Mutants of a nanobody designed against probable glycine cleavage system H protein

The target was probable glycine cleavage system H protein: MADNSEVRDDLRYTVNDEWAKAEGGNVRVGITDHAQEQLTDIVFVELPKAGTKVRQGEVIGQVESVKTVAAINAPVSGEIVQVNEELEDAPQKFNESPYGEGWLAVIKMDDPSEYDGLLDADGYRKKLSE

The starting nanobody, numbered sequentially along its chain, was: EVQLVESGGGLVQPGGSLRLSCAASGFTFSSYSMSWVRQAPGKGLEWIGRIGIFGYTKYNPSLKSLVTISRDNSKNTLYLQMNSLRAEDTATYYCARVRRGSPPELRNTIIGLDYWGQGTTVTVSS

A model of the two together, with the target as the first chain:
């Protein structure tokens, strides 16, 4: 099966198929196009709570598809300052618009160097080819 | 066996506050969303709210200013904090487990709940 998933050049990535976008001192988080393709139809998300302090790599959310469940991990340490509550009623936005409307949370970064350490697009493309 | 045991009910004066607890056993508490429901004497069941496994909360809009739901996964305990209580808040209060695999539109209803506790009674009276 050919891997035709989209990888955006303006994002950073984790080895667990999360994307991260720096927005000033904040990081927006979601799952990649590859992740949503592997999961198929997403039917529910367990959202994090705004105000929660998290460490890099900590599970902050969970998606449920018709066949499987996958964790969403924090790409950086910080405080969750915004949660995409629209996903409560429309979890398919992860499938339809993984890099747009399908974002999970915004984290106010504790340590910007954690963001700099994430995979760039080429690094993530190499991870996907392995 | 799944068990949910509510406690903390009793008599409280109007304007008062009360915290209810729900002790969970027989399942992996931290892996399930949980809800509170109430039933006033002679009335139907009223869904109060839900708390997700990561602490996200959703409330019945009519009760949002009255209640706060929290959980402590290390103690397998669900909580309902109620403030500024009124006589109309007199009810039996139930904790319940949210059924996994339910579509989103059912998870904020009583239909999406698979196991219920026995209830604890709150009476708001002078």
């Amino acid at each position: 099966m050919a891997d035709n998933s989209e990888v955006r050049d303006d994002l950073r990535y984790t080895v667990n198929d999360e994307w991260a976008k720096a927005e000033g001192g904040n990081v927006r988080v979601g799952i990649t196009d590859h992740a949503q393709e592997q999961l198929t139809d997403i039917v529910f998300v367990e959202l994090p709570k705004a105000g929660t302090k998290v460490r890099q790599g900590e599970v902050i959310g969970q998606v449920e598809s018709v066949k499987t469940v996958a964790a969403i991990n924090a790409p950086v340490s910080g405080e969750i300052v915004q949660v995409n509550e629209e996903l409560e009623d429309a979890p398919q936005k992860f499938n339809e618009s993984p890099y747009g409307e399908g974002w999970l949370a915004v984290i106010k970064m504790d340590d910007p160097s954690e963001y700099d350490g994430l995979l760039d697009a080429d690094g993530y493309r190499k991870k996907l080819s392995e | 066996e799944v068990q949910l045991v509510e406690s903390g009910g009793g008599l409280v004066q109007p304007g008062g506050s009360l915290r209810l607890s729900c002790a969970a056993s027989g399942f992996t508490f931290s892996s399930y969303s949980m809800s509170w429901v109430r039933q006033a004497p002679g009335k139907g069941l009223e869904w109060i709210g839900r708390i997700g496994i990561f602490g996200y909360t959703k409330y019945n809009p009519s009760l949002k200013s009255l209640v706060t739901i929290s959980r402590d996964n290390s103690k397998n305990t669900l909580y309902l904090q109620m403030n500024s209580l009124r006589a109309e808040d007199t009810a039996t209060y139930y904790c319940a487990r949210v059924r996994r695999g339910s579509p989103p539109e059912l998870r904020n209803t009583i239909i999406g709940l698979d196991y219920w506790g026995q209830g604890t009674t709150v009476t708001v009276s002078s």

All structures and binding outcomes described here were predicted by computation, and none was measured.

The first mutant combined Ile53Tyr in CDR2 with Pro104Leu in CDR3. Ile53 had rested against target Glu46 and hydrogen-bonded to it through the backbone, while Pro104 lay on target Phe44. Predicted affinity fell sharply, and the starting design remained the template. No reliable complex emerged; the larger side chains may have crowded the interface.

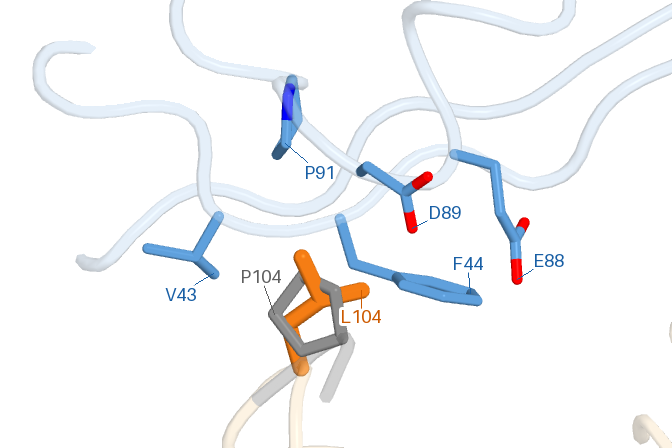
Pro104Leu near target Val43 and Phe44, with the old side chain gray, the new one orange and target residues blue. In every panel, a dashed line is a polar contact in that particular model; the description keeps to bonds found in a majority of the models.

Gly52Arg and Phe54Asn were tried together. Gly52 had grazed target Glu46, whereas Phe54 nestled among target Glu46, Leu47, Val59, Ile60, Gly61 and Gln62. The mutant was expected to be a much weaker binder and was dropped. Its placement was uncertain, plausibly because asparagine could not cover this partly hydrophobic patch or arginine lacked room.

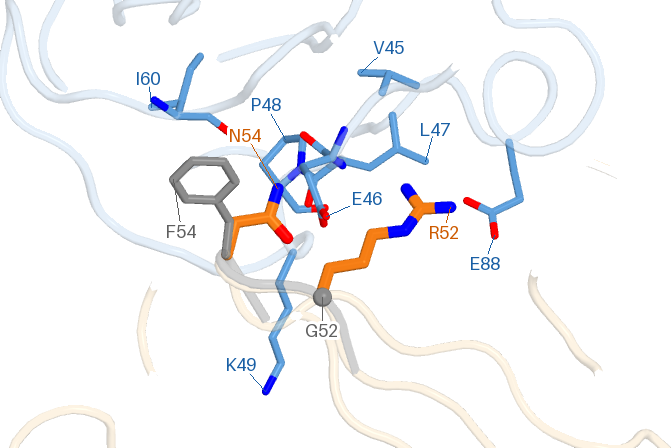
Gly52Arg and Phe54Asn overlaid on the template pose, near target Glu46, Leu47 and Ile60.

Arg50Lys and Arg107Asn altered two charged contacts. Arg50 had formed a salt bridge with target Glu88, and Arg107 had bridged to target Glu64 while lying against Phe44. The pair scored far below the template. With no dependable pose the cause was unclear, although asparagine lacks the charge and reach that Arg107 had used.

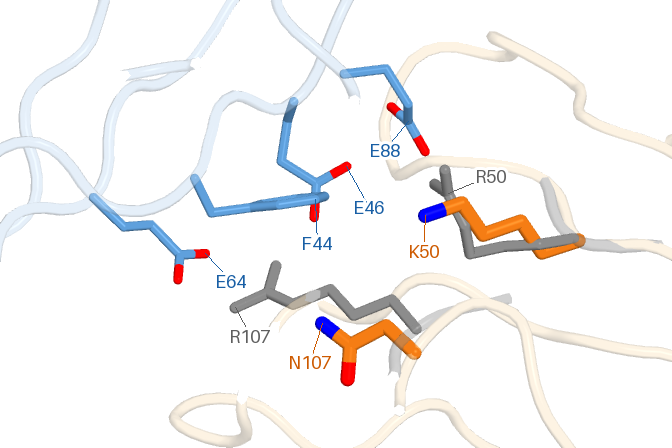
Arg50Lys and Arg107Asn overlaid on the template pose, near target Phe44, Glu64 and Glu88.

The next mutant carried Tyr56Arg and Ile110Leu. Tyr56 had leaned on target Leu47 and Glu85, and Ile110 had no lasting target contact. Predicted affinity rose greatly, and this became the template. Arg56 still touched target Leu47, and added a salt bridge to Glu85 and hydrogen bonds to the Leu47 and Pro48 backbone. Target Gln62 gained contacts with binder Ser31 and Ile53, binder Phe54 traded Gln62 for Pro48, and binder Arg50 lost its salt bridge. Since Leu110 stayed off the target, arginine's fit to this acidic site was the likelier cause, though it was not tested alone.

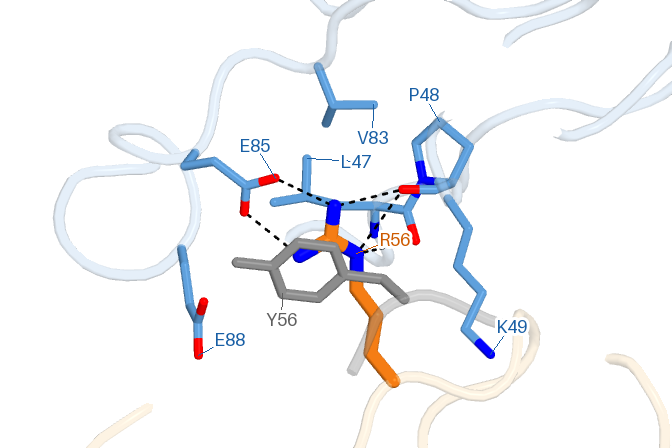
Tyr56Arg near target Leu47, Pro48 and Glu85.

Phe54Tyr was paired with Pro103Gly. Phe54 had occupied the patch around target Leu47, Pro48 and Val59, and Pro103 had brushed target Val43. The mutations were predicted to impair binding severely and were discarded. No convincing pose was found, perhaps because a hydroxyl was costly to bury or glycine loosened CDR3.

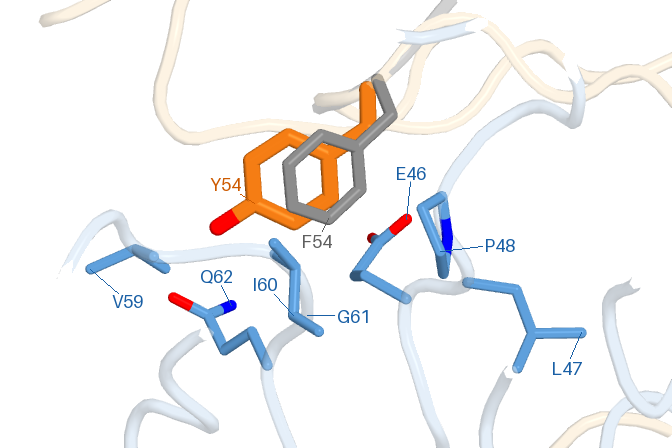
Phe54Tyr near target Leu47, Pro48 and Val59.

Phe54Trp alone changed the ring seated in that same patch. It scored far below the template and could not be placed reliably. Tryptophan is also aromatic and hydrophobic, so the site probably selected for size and shape too.

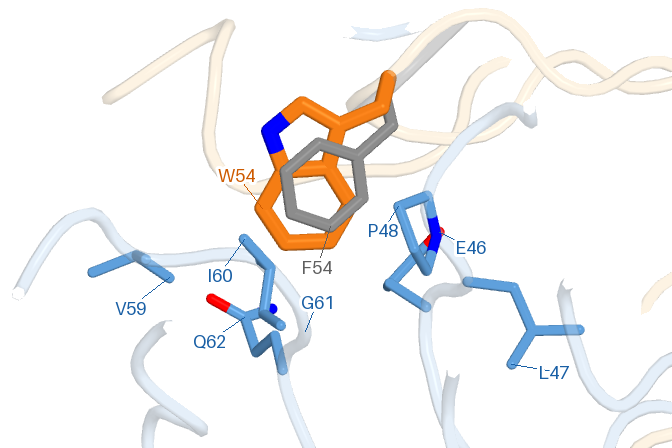
Phe54Trp near target Leu47, Val59 and Ile60.

Gly101Ile replaced a CDR3 residue whose backbone hydrogen-bonded to target Glu64. Predicted affinity fell steeply, so glycine stayed. Ile101 kept that bond, but binder Ser31 lost its backbone bond to target Gln62, suggesting that the branched side chain disturbed how the loops sat.

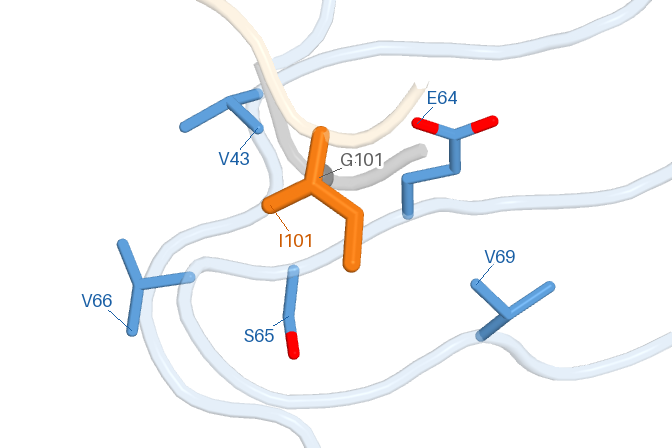
Gly101Ile near target Glu64, Ser65 and Val69.

Arg56Ser came with Ser102Val. Arg56 had engaged target Leu47, Pro48 and Glu85, while Ser102 skimmed target Val43 and Phe44. This mutant was expected to be a weaker binder and was not kept. Ser56 only grazed target Lys49, Val102 brushed target Val43, and binder Lys58 lost its salt bridge to target Glu88. Serine presumably lacked the length and charge to replace arginine.

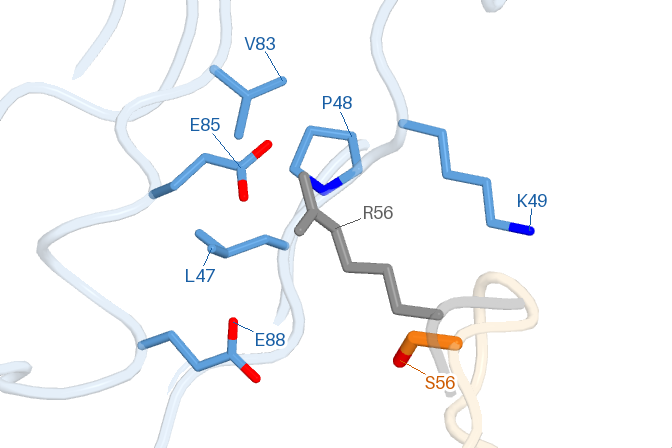
Arg56Ser near target Leu47, Lys49 and Glu85.

Arg100Pro and Gly101Tyr changed adjacent residues. Arg100 had lain against target Glu64 and Val69, beside the backbone bond from Gly101 to Glu64. The pair was predicted to diminish binding greatly and was rejected. Tyr101 kept that bond and reached Val69, but Pro100 scarcely met Glu64. Binder Arg50 regained target Glu88, while the bonds from Ser31 to target Gln62 and Arg56 to target Pro48 disappeared. Lost positive charge or a more constrained loop could have been responsible.

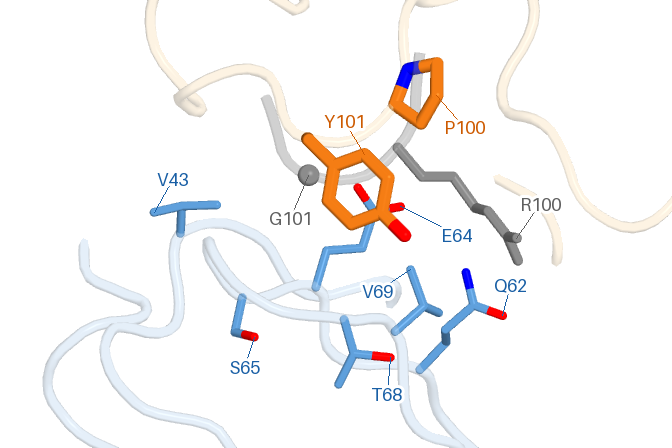
Arg100Pro and Gly101Tyr near target Gln62, Glu64 and Val69.

Ser102Val was then tested alone, where serine had lightly touched target Val43 and Phe44. It was predicted to improve binding and joined the template. Valine may have suited these nonpolar neighbors, but the contacts were unchanged and did not explain the gain. The result pointed to Arg56Ser as the liability in the earlier pairing.

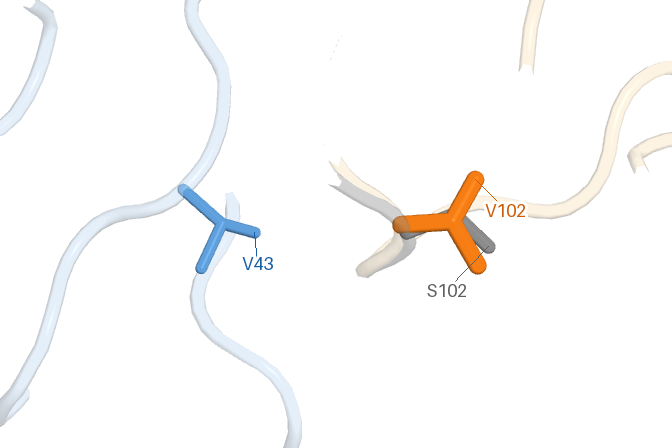
Ser102Val near target Val43.

Phe54Leu and Arg107Asn replaced the ring beside target Leu47 and Val59 and the arginine spanning target Phe44 and Glu64. The mutant scored far below the template. No trustworthy complex was obtained, and the loss of either the flat ring or the salt bridge could have accounted for this.

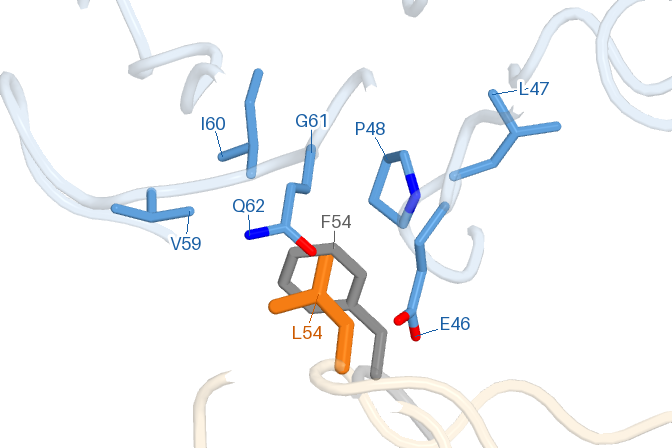
Phe54Leu near target Leu47, Val59 and Ile60.

Pro104Ser was combined with Ile111Tyr. Pro104 had rested on target Phe44, and Ile111 had no persistent target contact. Predicted affinity was essentially unchanged, and the template was retained. Ser104 made a backbone-to-backbone hydrogen bond with target Val43, Tyr111 stayed off the target, and binder Arg56 lost its bond to target Leu47. Gains and losses may have canceled.

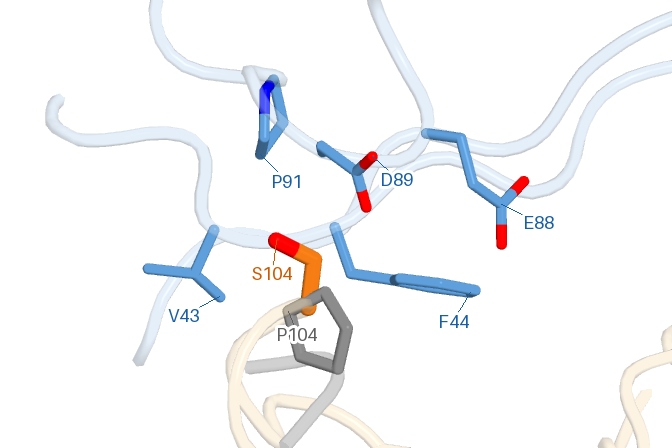
Pro104Ser near target Val43 and Phe44.

Arg56Tyr and Arg107Trp put aromatic rings in place of the arginines paired with target Glu85 and Glu64, respectively. A much weaker binder was expected, and neither mutation was kept. The pose was unresolved, probably in part because neutral rings could not replace the salt bridges.

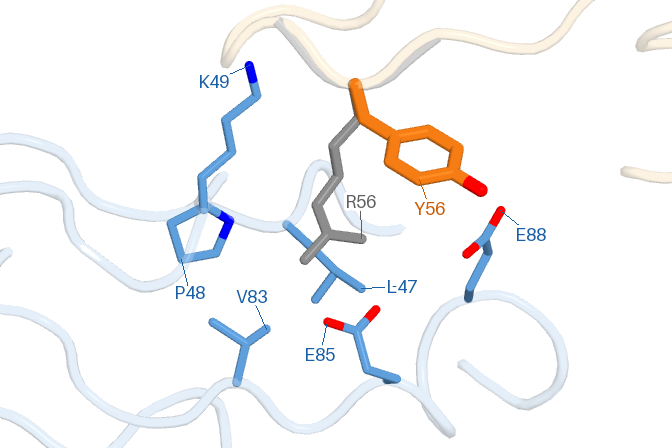
Arg56Tyr overlaid on the template pose, near target Leu47, Pro48 and Glu85.

Gly52Tyr and Pro104Ala changed the glycine bordering target Glu46 and the proline on target Phe44. The mutant scored far below the template and had no well-defined pose. Because serine had been tolerated at position 104, crowding by Tyr52 seemed the likelier cause.

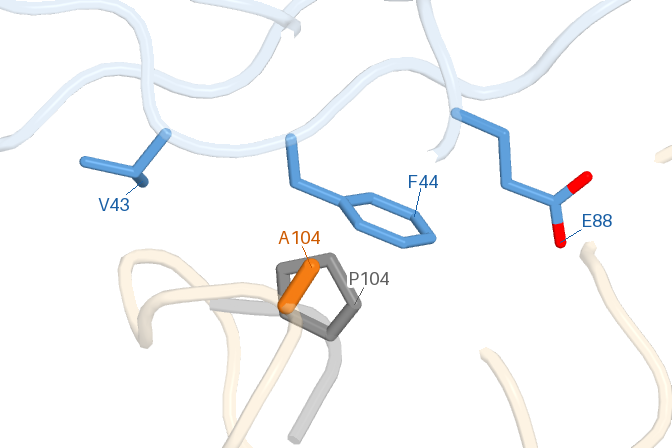
Pro104Ala near target Val43 and Phe44.

Ser33Asp altered a CDR1 residue that hydrogen-bonded to target Glu46. It was predicted to impair binding strongly and was discarded. Asp33 put a negative charge beside that glutamate, so repulsion probably replaced the bond. Binder Arg56 gained contacts with target Lys49 and Glu88 but lost its bond to Leu47, and binder Ser31 released target Gln62.

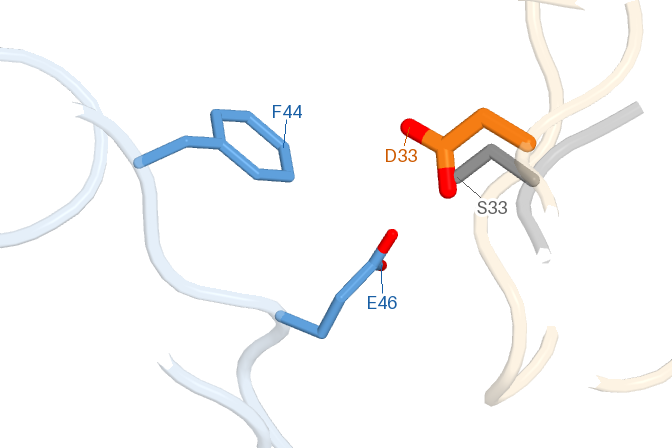
Ser33Asp near target Phe44 and Glu46.

Gly52Ile and Arg56Trp replaced the glycine next to target Glu46 and the arginine holding target Leu47, Pro48 and Glu85. Predicted affinity fell far below that of the template. The mutant could not be positioned with confidence, consistent with limited room at position 52, the loss of arginine's polar bonds, or both.

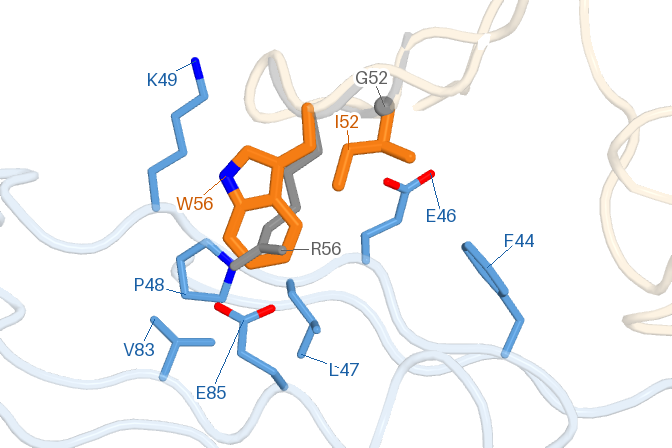
Gly52Ile and Arg56Trp overlaid on the template pose, near target Glu46, Leu47 and Glu85.

Arg50Val was tried with Ile111Leu. In this template Arg50 only brushed target Phe44, and Ile111 made no regular target contact. The pair was predicted to boost binding and was carried forward. Neither new residue engaged the target steadily, but binder Arg107 added a salt bridge to target Glu46, Arg56 reached target Lys49, and Pro104 left target Phe44. Removing the bulky Arg50 may have let neighboring side chains settle differently, although the mutations were not separated.

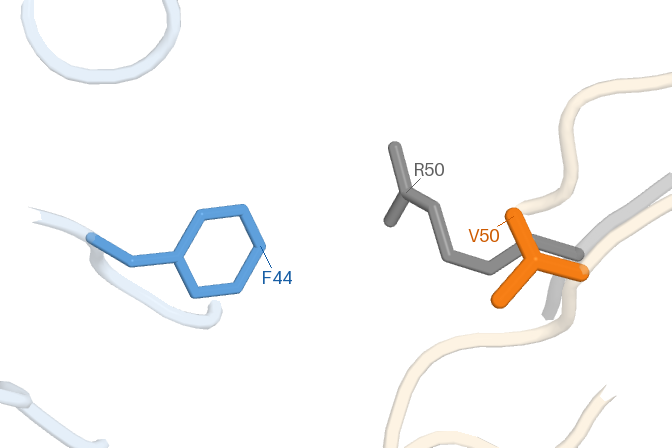
Arg50Val near target Phe44.

Ser31Gly was paired with Arg56Ser. Ser31 had bonded through its backbone to target Gln62, while Arg56 contacted target Leu47, Pro48, Lys49 and Glu85. The mutant scored far below the template. Gly31 preserved the backbone bond, but Ser56 merely skimmed target Glu46 and Lys49, and binder Arg107 lost its bridge to Glu46. Removal of Arg56 was again the more plausible cause.

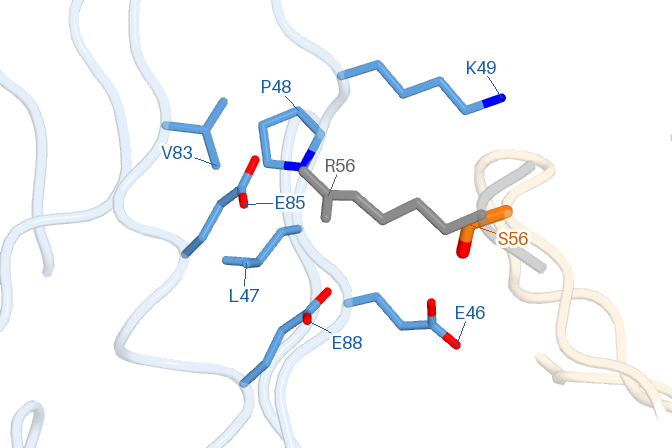
Arg56Ser near target Glu46, Lys49 and Glu85.

The best design carried Arg50Val, Tyr56Arg, Ser102Val, Ile110Leu and Ile111Leu, and was expected to be a much stronger binder than the starting nanobody. Its sequence was: EVQLVESGGGLVQPGGSLRLSCAASGFTFSSYSMSWVRQAPGKGLEWIGVIGIFGRTKYNPSLKSLVTISRDNSKNTLYLQMNSLRAEDTATYYCARVRRGVPPELRNTLLGLDYWGQGTTVTVSS

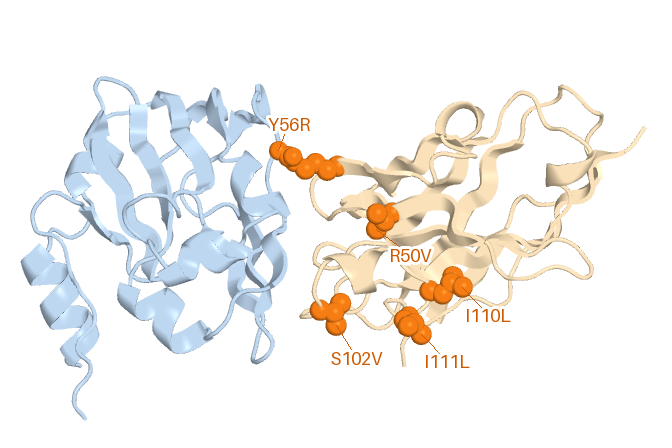
The final complex, with the target pale blue, the binder pale orange and side chains that differ from the start as orange spheres.

Overall, the predictions favored a snug aromatic contact surrounded by positive charges matched to the target's glutamates. In CDR2, this meant phenylalanine at position 54 on the patch around target Leu47, Pro48 and Val59, with Ile53 against target Glu46 and Gln62. It also meant arginine at 56, long enough to reach both target Glu85 and the nearby backbone, and Lys58 opposite target Glu88. In CDR3, Arg107 lay on target Phe44 and bridged Glu46 and Glu64, while binder Arg100 and Gly101 also met Glu64. CDR1 supplied a small, neutral hydrogen-bonding residue at 33 and a backbone bond from 31. At the margins, valine was favored at 102, and position 50 did not need a charge.

The predictions most clearly disfavored an acidic residue at binder position 33, a larger ring at 54 and a bulky branched residue at 101. Paired mutations also argued, less conclusively, against enlarging Gly52, making other substitutions for Phe54, or giving up Arg56 or Arg107.